Reshaping a minibinder against a Fusarium DJ-1/PfpI protein

A surface built from both helices and strands poses a double chemical problem: a binder has to cover nonpolar side chains while offering hydrogen bonds to exposed backbone. Here that surface belonged to a DJ-1/PfpI domain-containing protein from the Fusarium oxysporum species complex. Every structure and outcome below reflects a computed view of the interface, not a laboratory measurement.

Target sequence: MAFIHVGILVYDYQAIDVVGPVDLLHSANAGFLEVSKVFGPIDNDAISHAPNFIFHHVGITKDPIHLFTSAITLTPTTTVDECPELDIILLGGPNPVGFVLHPKYLDIIRRHINAGKLLFTTCTGSAVLASTGLLDGKNATINHAEYKWAKETYPAVN

Starting 65-residue binder: DDDDAEVLYRFPLTVVTRDRAVPATLRRRYNPDAPNPFTVVLELDDPDRRRFEVGGGRSTSEILQ

Predicted starting complex, target first:
Amino acid sequence: MAFIHVGILVYDYQAIDVVGPVDLLHSANAGFLEVSKVFGPIDNDAISHAPNFIFHHVGITKDPIHLFTSAITLTPTTTVDECPELDIILLGGPNPVGFVLHPKYLDIIRRHINAGKLLFTTCTGSAVLASTGLLDGKNATINHAEYKWAKETYPAVN
Amino acid sequence: DDDDAEVLYRFPLTVVTRDRAVPATLRRRYNPDAPNPFTVVLELDDPDRRRFEVGGGRSTSEILQ
Repeated sequence: MAFIHVGILVYDYQAIDVVGPVDLLHSANAGFLEVSKVFGPIDNDAISHAPNFIFHHVGITKDPIHLFTSAITLTPTTTVDECPELDIILLGGPNPVGFVLHPKYLDIIRRHINAGKLLFTTCTGSAVLASTGLLDGKNATINHAEYKWAKETYPAVN
Repeated sequence: DDDDAEVLYRFPLTVVTRDRAVPATLRRRYNPDAPNPFTVVLELDDPDRRRFEVGGGRSTSEILQ
């Protein structure tokens, strides 16, 4: 049974933008189904077919980070330099005013996308993606609607 | 029609690859009569309305092929 490594890049994002999708994915896990047996029987064969998502909250350091909303402080579980190879990266919506993506986050996102791997964005997480430059210099590889949105949100020269 | 009765949660997101970005919805479903009563389905909001049970790397990479 393969493990699926999901990395969440920790910055001051809106809490529901990460907690929502992460909690939904986690609720399908084999380990979650085992706990769910307290509410009724679940066949072990069914559990053997369940996914095994492993979630990594990736920071620049392991210092706690205050999220944009909900008065939540999150301690990263790993760092960009230490995290294992990821299958999926998740980007939550940051405070849209003045957000600047850390260069190490930019690097891991670029490497991930160039490797043909999946990235999920929620809410204004598309603004983080636009700030990577992937939309600016790659309009031939990204559909027109995404390019146009990026220009309107992060107007470059002209 | 009974999809609403079986869907516990849904959350919108965008699935992004090197070539495209596609709106999608994660759905957590409950079917007590199924061998796996709790599943997560990713439904793409594109003309094909493709659905994937999220859990396989190959199946995941085929989402936006």

Each trial made substitutions in the parent, meaning the best binder so far, and was compared with it.

Trial 1 changed arginine 10 to phenylalanine and leucine 13 to tyrosine in the first strand. The arginine had grazed target Leu24, and the leucine had rested on target Phe120. The pair was predicted to be very harmful. The binder could not be placed reliably, perhaps because tyrosine crowded a nonpolar contact.

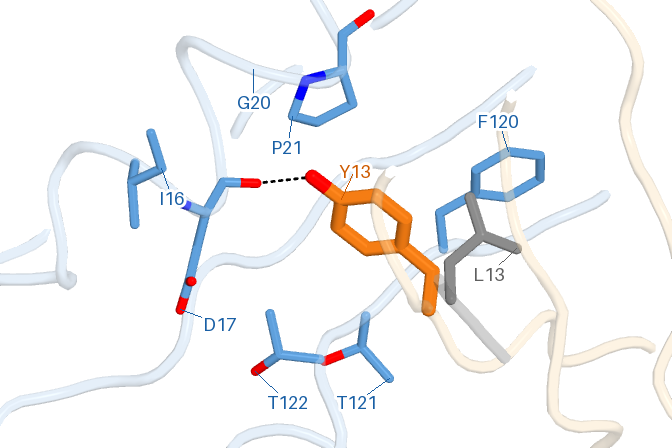
Leucine 13 (gray) to tyrosine (orange), with target residues including Pro21 and Phe120 in blue. Dashes in these pictures mark polar contacts in a single prediction; the text goes by what most predictions agree on, which may be fewer bonds.

In trial 2, leucine 26 to histidine altered a second-strand contact with target Pro21 and Leu25, while leucine 42 to isoleucine altered a faint third-strand contact with target Phe120. This too was predicted to be very harmful, leaving no dependable arrangement. Polar histidine may have suited the greasy patch poorly.

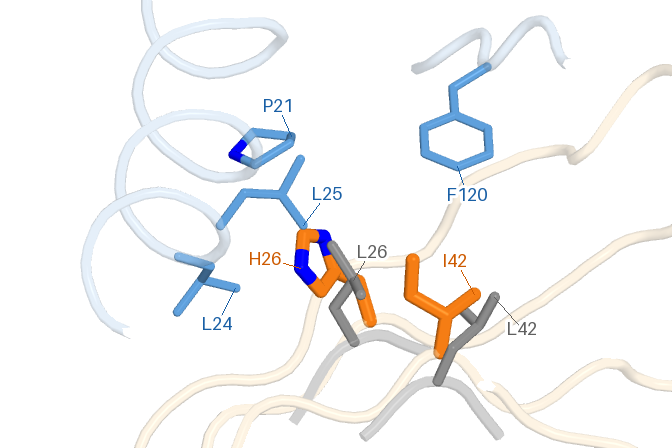
Leucine 26 to histidine and leucine 42 to isoleucine, near target Pro21, Leu25 and Phe120.

Trial 3 combined proline 12 to aspartate, at the fringe of target Thr122, with valine 54 to leucine, in a loop against target Leu25 and Phe53. The predicted effect was harmless but no gain, so the parent stayed. Leucine kept only the Phe53 contact, and binder Arg18 lost a hydrogen bond, suggesting some slack.

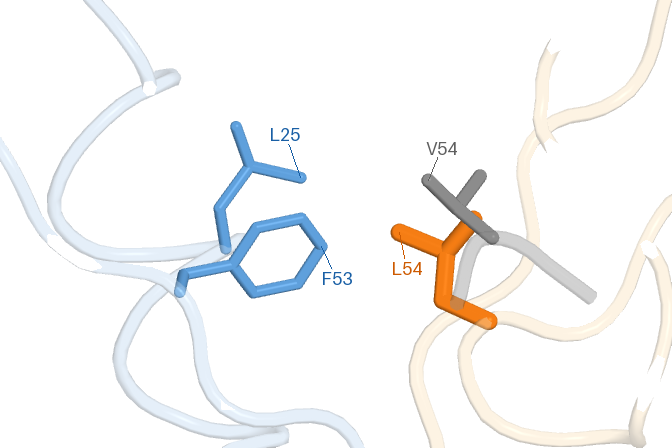
Valine 54 to leucine, beside target Leu25 and Phe53.

Trial 4 changed phenylalanine 11 to serine, alanine 21 to histidine and arginine 28 to serine. The ring had covered target Ile16, Gly20, Pro21 and Thr122, the alanine had no steady partner, and the arginine had hydrogen-bonded to target Ser27. The set was predicted to be harmful. Placement became uncertain, plausibly because little serine could not fill the ring's space.

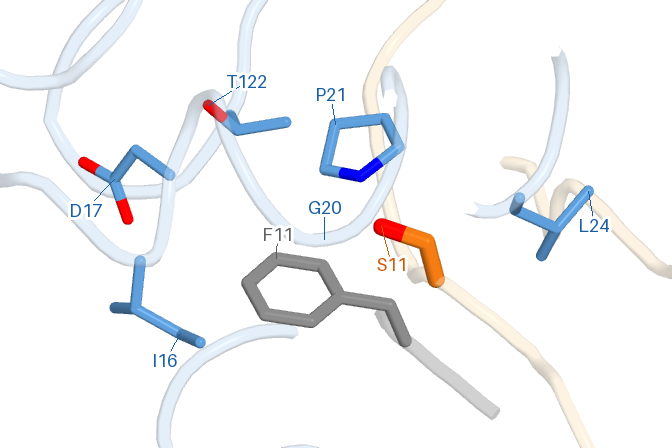
Phenylalanine 11 to serine, near target Ile16, Pro21 and Thr122.

Proline 12 to lysine and, in the helix, leucine 64 to glutamine made up trial 5. The originals had brushed target Thr122 and Leu118, respectively. The prediction was neutral. Glutamine settled against Leu118 while lysine stayed peripheral, which may explain why position 12 accepted either charge.

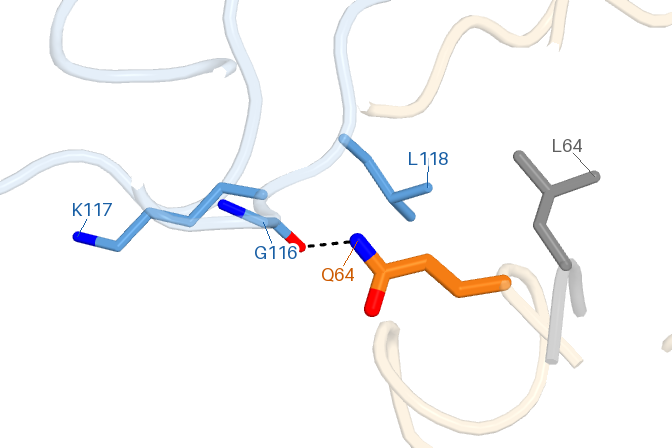
Leucine 64 to glutamine near target Leu118, with the old binder overlaid on the new pose.

Trial 6 changed phenylalanine 11 to methionine, over target Ile16 and Pro21, and arginine 20 to histidine, where there was no steady contact. Together they were predicted to be harmless. Methionine kept target Gly20, Pro21 and Thr122 but lost Ile16, and histidine skimmed target Asn139. A flexible nonpolar chain could apparently stand in for the ring.

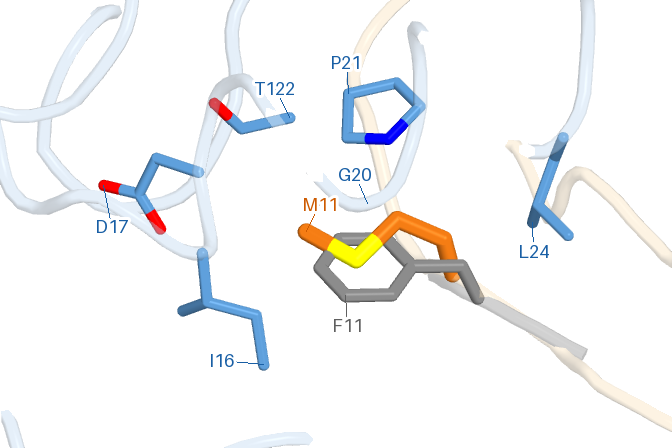
Phenylalanine 11 to methionine, near target Gly20, Pro21 and Thr122.

Trial 7 paired arginine 28 to glutamate, against target Leu24 and Ser27, with threonine 60 to alanine, against target Leu118. The predicted standing hardly moved. Both leucine contacts survived, and other packing shifted. The hydrogen bond to Ser27 seemed dispensable, or its loss was offset.

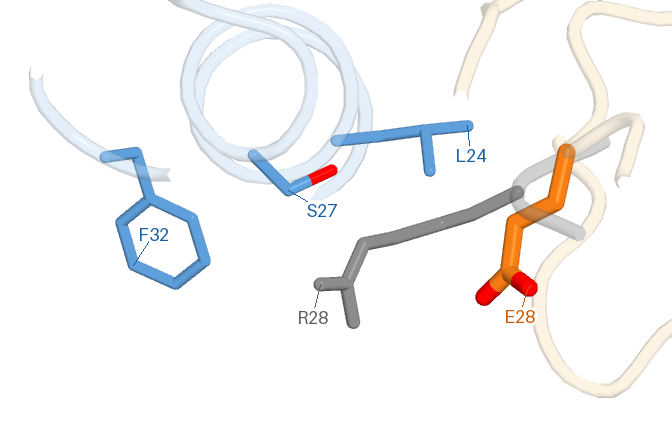
Arginine 28 to glutamate, beside target Leu24, Ser27 and Phe32.

In trial 8, phenylalanine 11 to methionine returned with leucine 13 to lysine and asparagine 36 to histidine. The old residues' target partners included Pro21, Phe120 and Ala46, respectively. The combination was predicted to be very harmful, and no trustworthy complex emerged. Since methionine had been tolerated, suspicion fell on the other two, especially a charge beside Phe120.

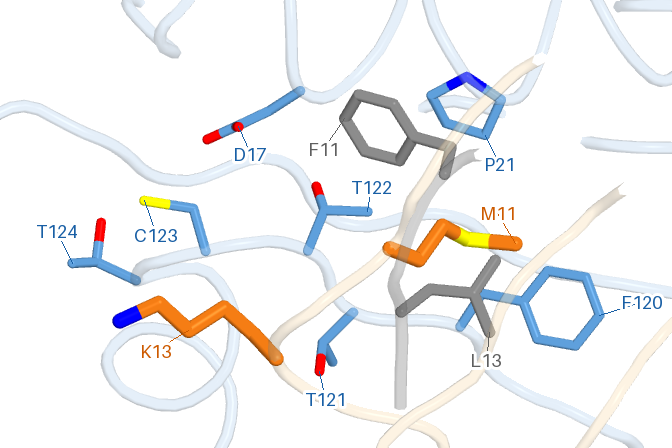
Phenylalanine 11 to methionine and leucine 13 to lysine, overlaid on the parent's pose near target Pro21 and Phe120.

Trial 9 changed proline 35 to phenylalanine, in a loop skirting target Ile42, Asp43 and Ala46, and valine 40 to tryptophan, against target Ala28. This was predicted to be harmful. The binder's position became unclear, possibly because tryptophan overfilled the valine's space.

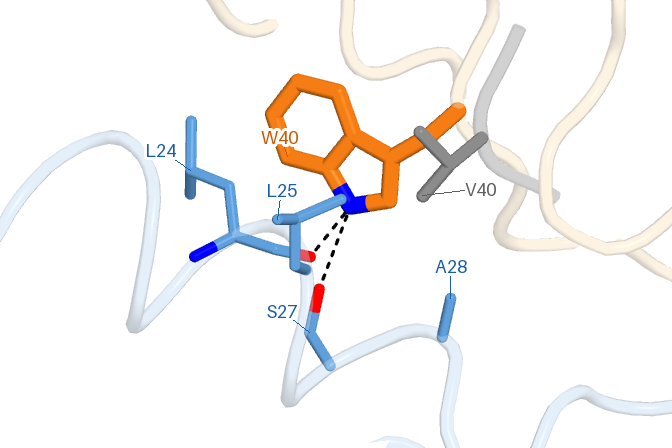
Valine 40 to tryptophan, near target Leu24 and Ala28.

Leucine 13 to arginine and phenylalanine 38 to proline, in trial 10, replaced the partners of target Phe120 and Leu33. A very harmful effect was predicted, with no reliable placement. Burying a charge is costly and proline disrupts strands, so either could have been responsible.

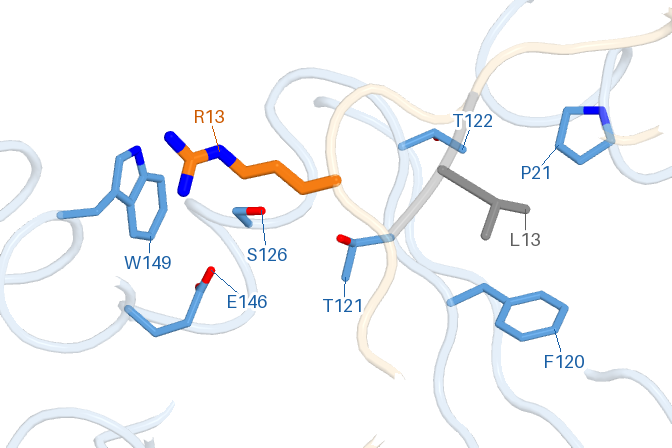
Leucine 13 to arginine, overlaid on the parent's pose near target Phe120.

Trial 11 changed arginine 10 to methionine and proline 35 to methionine, residues that had only grazed the target around Leu24 and Asp43. The pair was predicted to be harmless. Binder Met35 leaned on Asp43 while Met10 stayed marginal, suggesting tolerant edge positions.

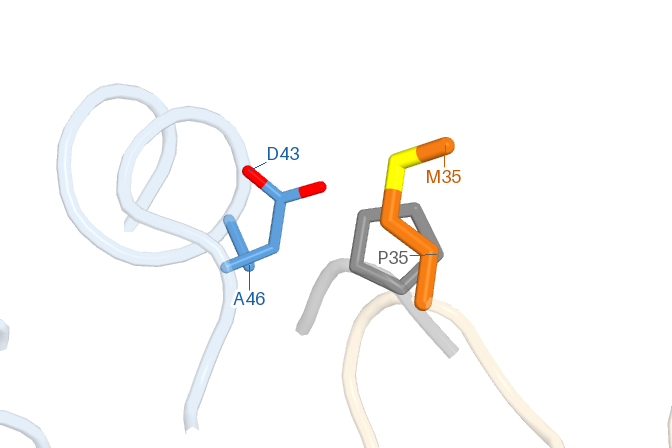
Proline 35 to methionine, beside target Asp43 and Ala46.

Trial 12 brought arginine 18 to lysine and leucine 26 to threonine. The loop arginine had lain against target Ile113 and hydrogen-bonded to the backbone of target Asn114, while the leucine had covered target Pro21 and Leu25. The result was predicted to be harmful, with the pose left uncertain. Lysine's more limited hydrogen bonding or threonine's smaller nonpolar surface could explain it.

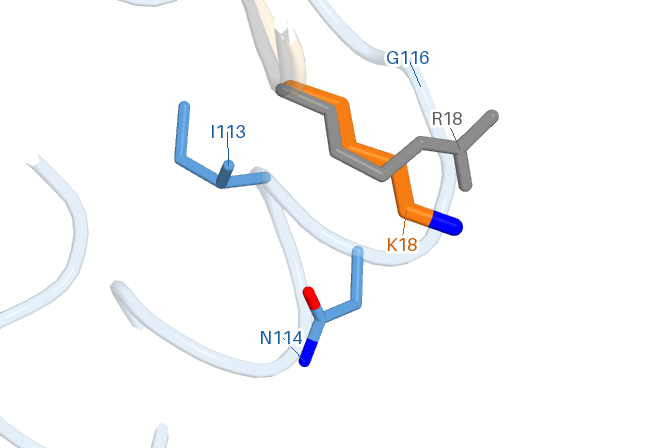
Arginine 18 to lysine, near target Ile113, Asn114 and Gly116.

Trial 13 changed threonine 17 to serine, lightly touching target Ile113, Lys117 and Leu118, and glycine 55 to serine, brushing target Pro51. Predicted to be helpful, both entered the parent. The serines made only light contacts, but binder Gly57 gained a backbone hydrogen bond with target His49, and binder Ile63 met target Leu118. The benefit may have come from repositioning neighbors.

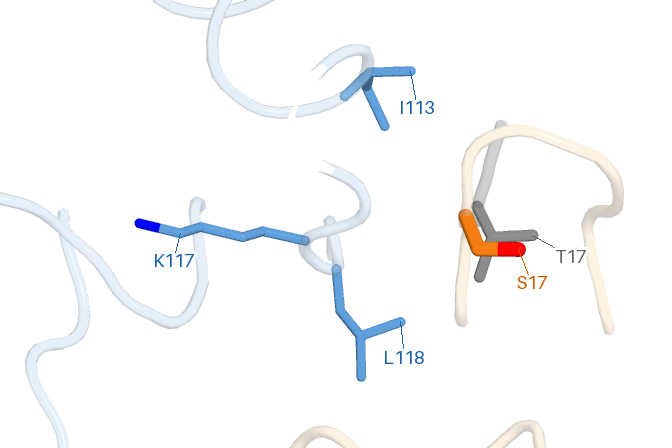
Threonine 17 to serine, near target Ile113, Lys117 and Leu118.

Trial 14 combined valine 22 to threonine, leucine 26 to tryptophan and proline 35 to arginine. On the target, the valine had grazed Thr141, the leucine had covered Pro21, Leu24 and Leu25, and the proline had shared a backbone hydrogen bond with Asp43. The trio was predicted to be very harmful. No convincing complex formed, consistent with position 26 needing leucine's size as well as its greasiness.

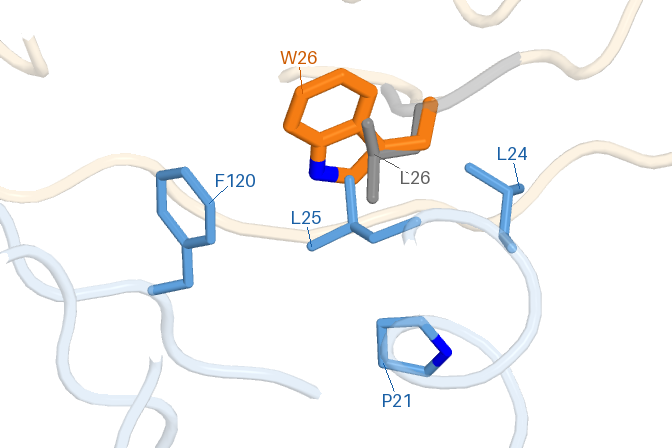
Leucine 26 to tryptophan, near target Pro21, Leu24 and Leu25.

In the third strand, trial 15 changed phenylalanine 38 to tryptophan and glutamate 43 to phenylalanine. The former had skimmed target Leu33, and the latter lacked a steady partner. The pair was predicted to be helpful and was carried forward. Tryptophan reached target Ile42, perhaps through its larger ring, but binder Phe43 could have contributed without any steady contact.

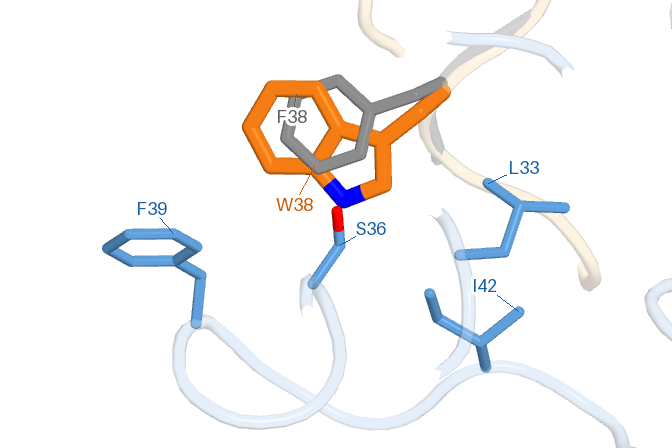
Phenylalanine 38 to tryptophan, near target Leu33, Phe39 and Ile42.

Trial 16 changed asparagine 36 to isoleucine, now against target Leu33, and valine 40 to threonine, against target Ala28. A harmful effect was predicted. Isoleucine added target Ala46, and threonine hydrogen-bonded to the backbone of target Leu24. These gains may not have repaid burying a hydroxyl or separating binder Pro37 from target Ile42.

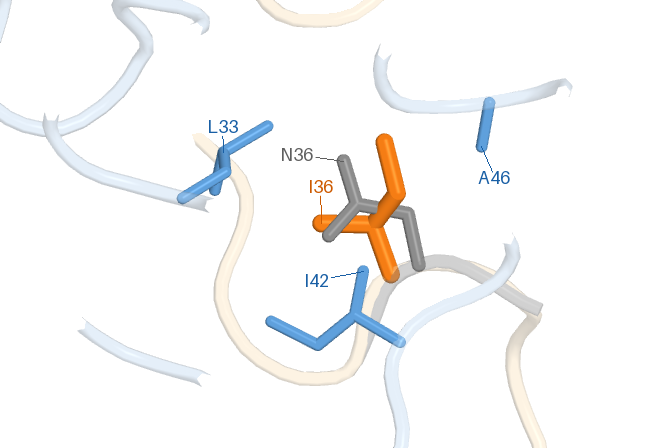
Asparagine 36 to isoleucine, near target Leu33, Ile42 and Ala46.

Trial 17 replaced three residues without steady target partners: arginine 20 to glycine, arginine 27 to glutamate and serine 61 to glutamate. The set was predicted to be helpful and joined the parent. Glycine grazed target Leu135 and Ile142, and binder Arg58 met target His49, while other packing was lost. The contacts did not clearly explain the gain.

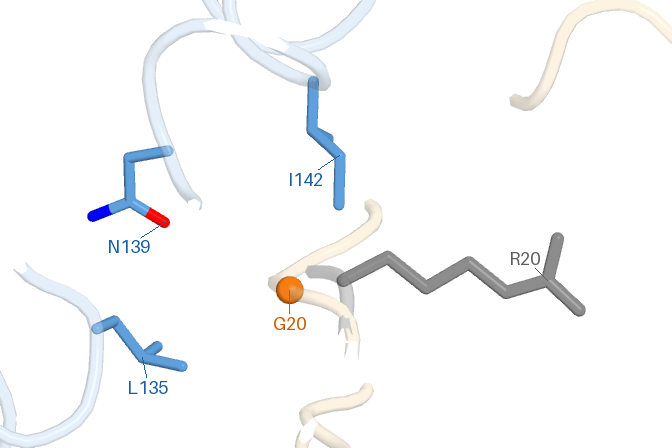
Arginine 20 to glycine, near target Leu135, Asn139 and Ile142.

Trial 18 changed phenylalanine 11 to tyrosine, glycine 20 to asparagine and valine 22 to proline. The ring still covered the patch around target Pro21, and the others brushed target Ile142. This was predicted to be harmful. Tyrosine hydrogen-bonded to target Asp17 and the Ile16 backbone, but the other two lost contact, and binder Arg18 lost its backbone bond to target Lys138. A buried hydroxyl or a distorted second strand might have been the cost.

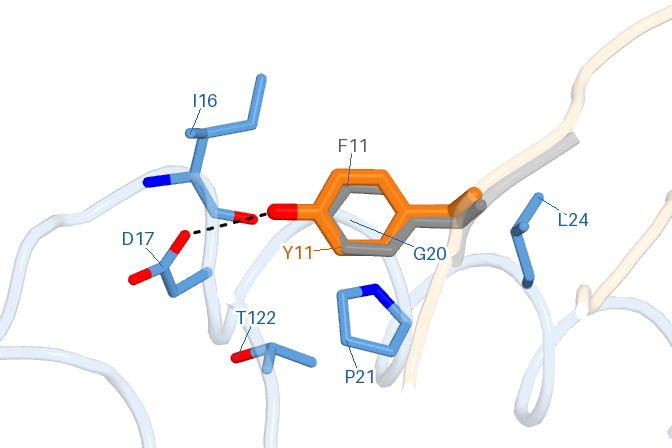
Phenylalanine 11 to tyrosine, near target Ile16, Asp17 and Pro21.

Trial 19 joined threonine 14 to alanine, whose backbone paired with target Thr121, with asparagine 36 to isoleucine, against target Leu33. The two were predicted to be harmful. The pairing survived and isoleucine again reached target Ala46, but packing against target Asp43 and His49 was lost. Two setbacks made this isoleucine a suspect, though it was never tested alone.

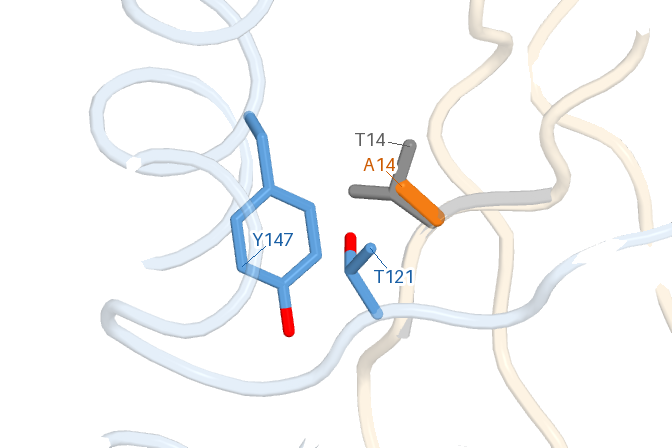
Threonine 14 to alanine, near target Thr121 and Tyr147.

The best design came from trial 17 and also carried the substitutions of trials 13 and 15. It was predicted to be far better than the start, with a confidently modelled interface.

Final sequence: DDDDAEVLYRFPLTVVSRDGAVPATLERRYNPDAPNPWTVVLFLDDPDRRRFEVSGGRSTEEILQ

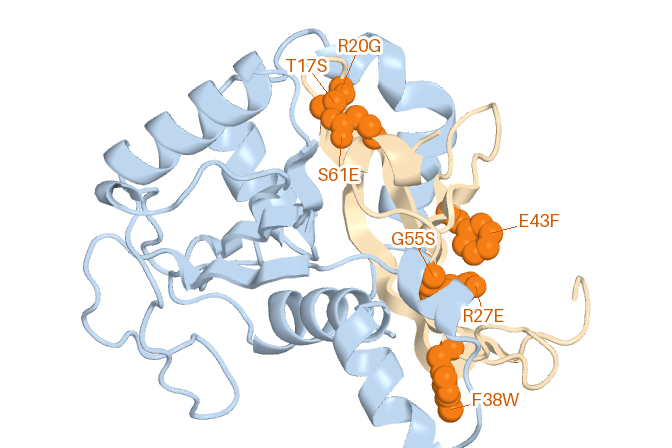
The final complex, with the target pale blue, the binder pale orange and substituted side chains as orange spheres.

The predictions favored a binder strand whose Thr14 and Val16 backbones paired with target Thr121 and Leu119, flanked by fitted nonpolar side chains: phenylalanine or methionine at 11 over target Pro21, leucine at 13 on target Phe120, leucine at 26 by target Leu25, and valine at 40 on target Ala28. They also favored keeping binder Arg18 and Asn36, and adding, as groups, serines at 17 and 55, Trp38 with Phe43, and Gly20 with Glu27 and Glu61. Because substitutions always came together, blame remained an inference, but the predictions disfavored designs with charge or extra bulk at 13, polar or oversized residues at 26 and 40, hydroxyls at 11, isoleucine at 36, or new prolines in strands.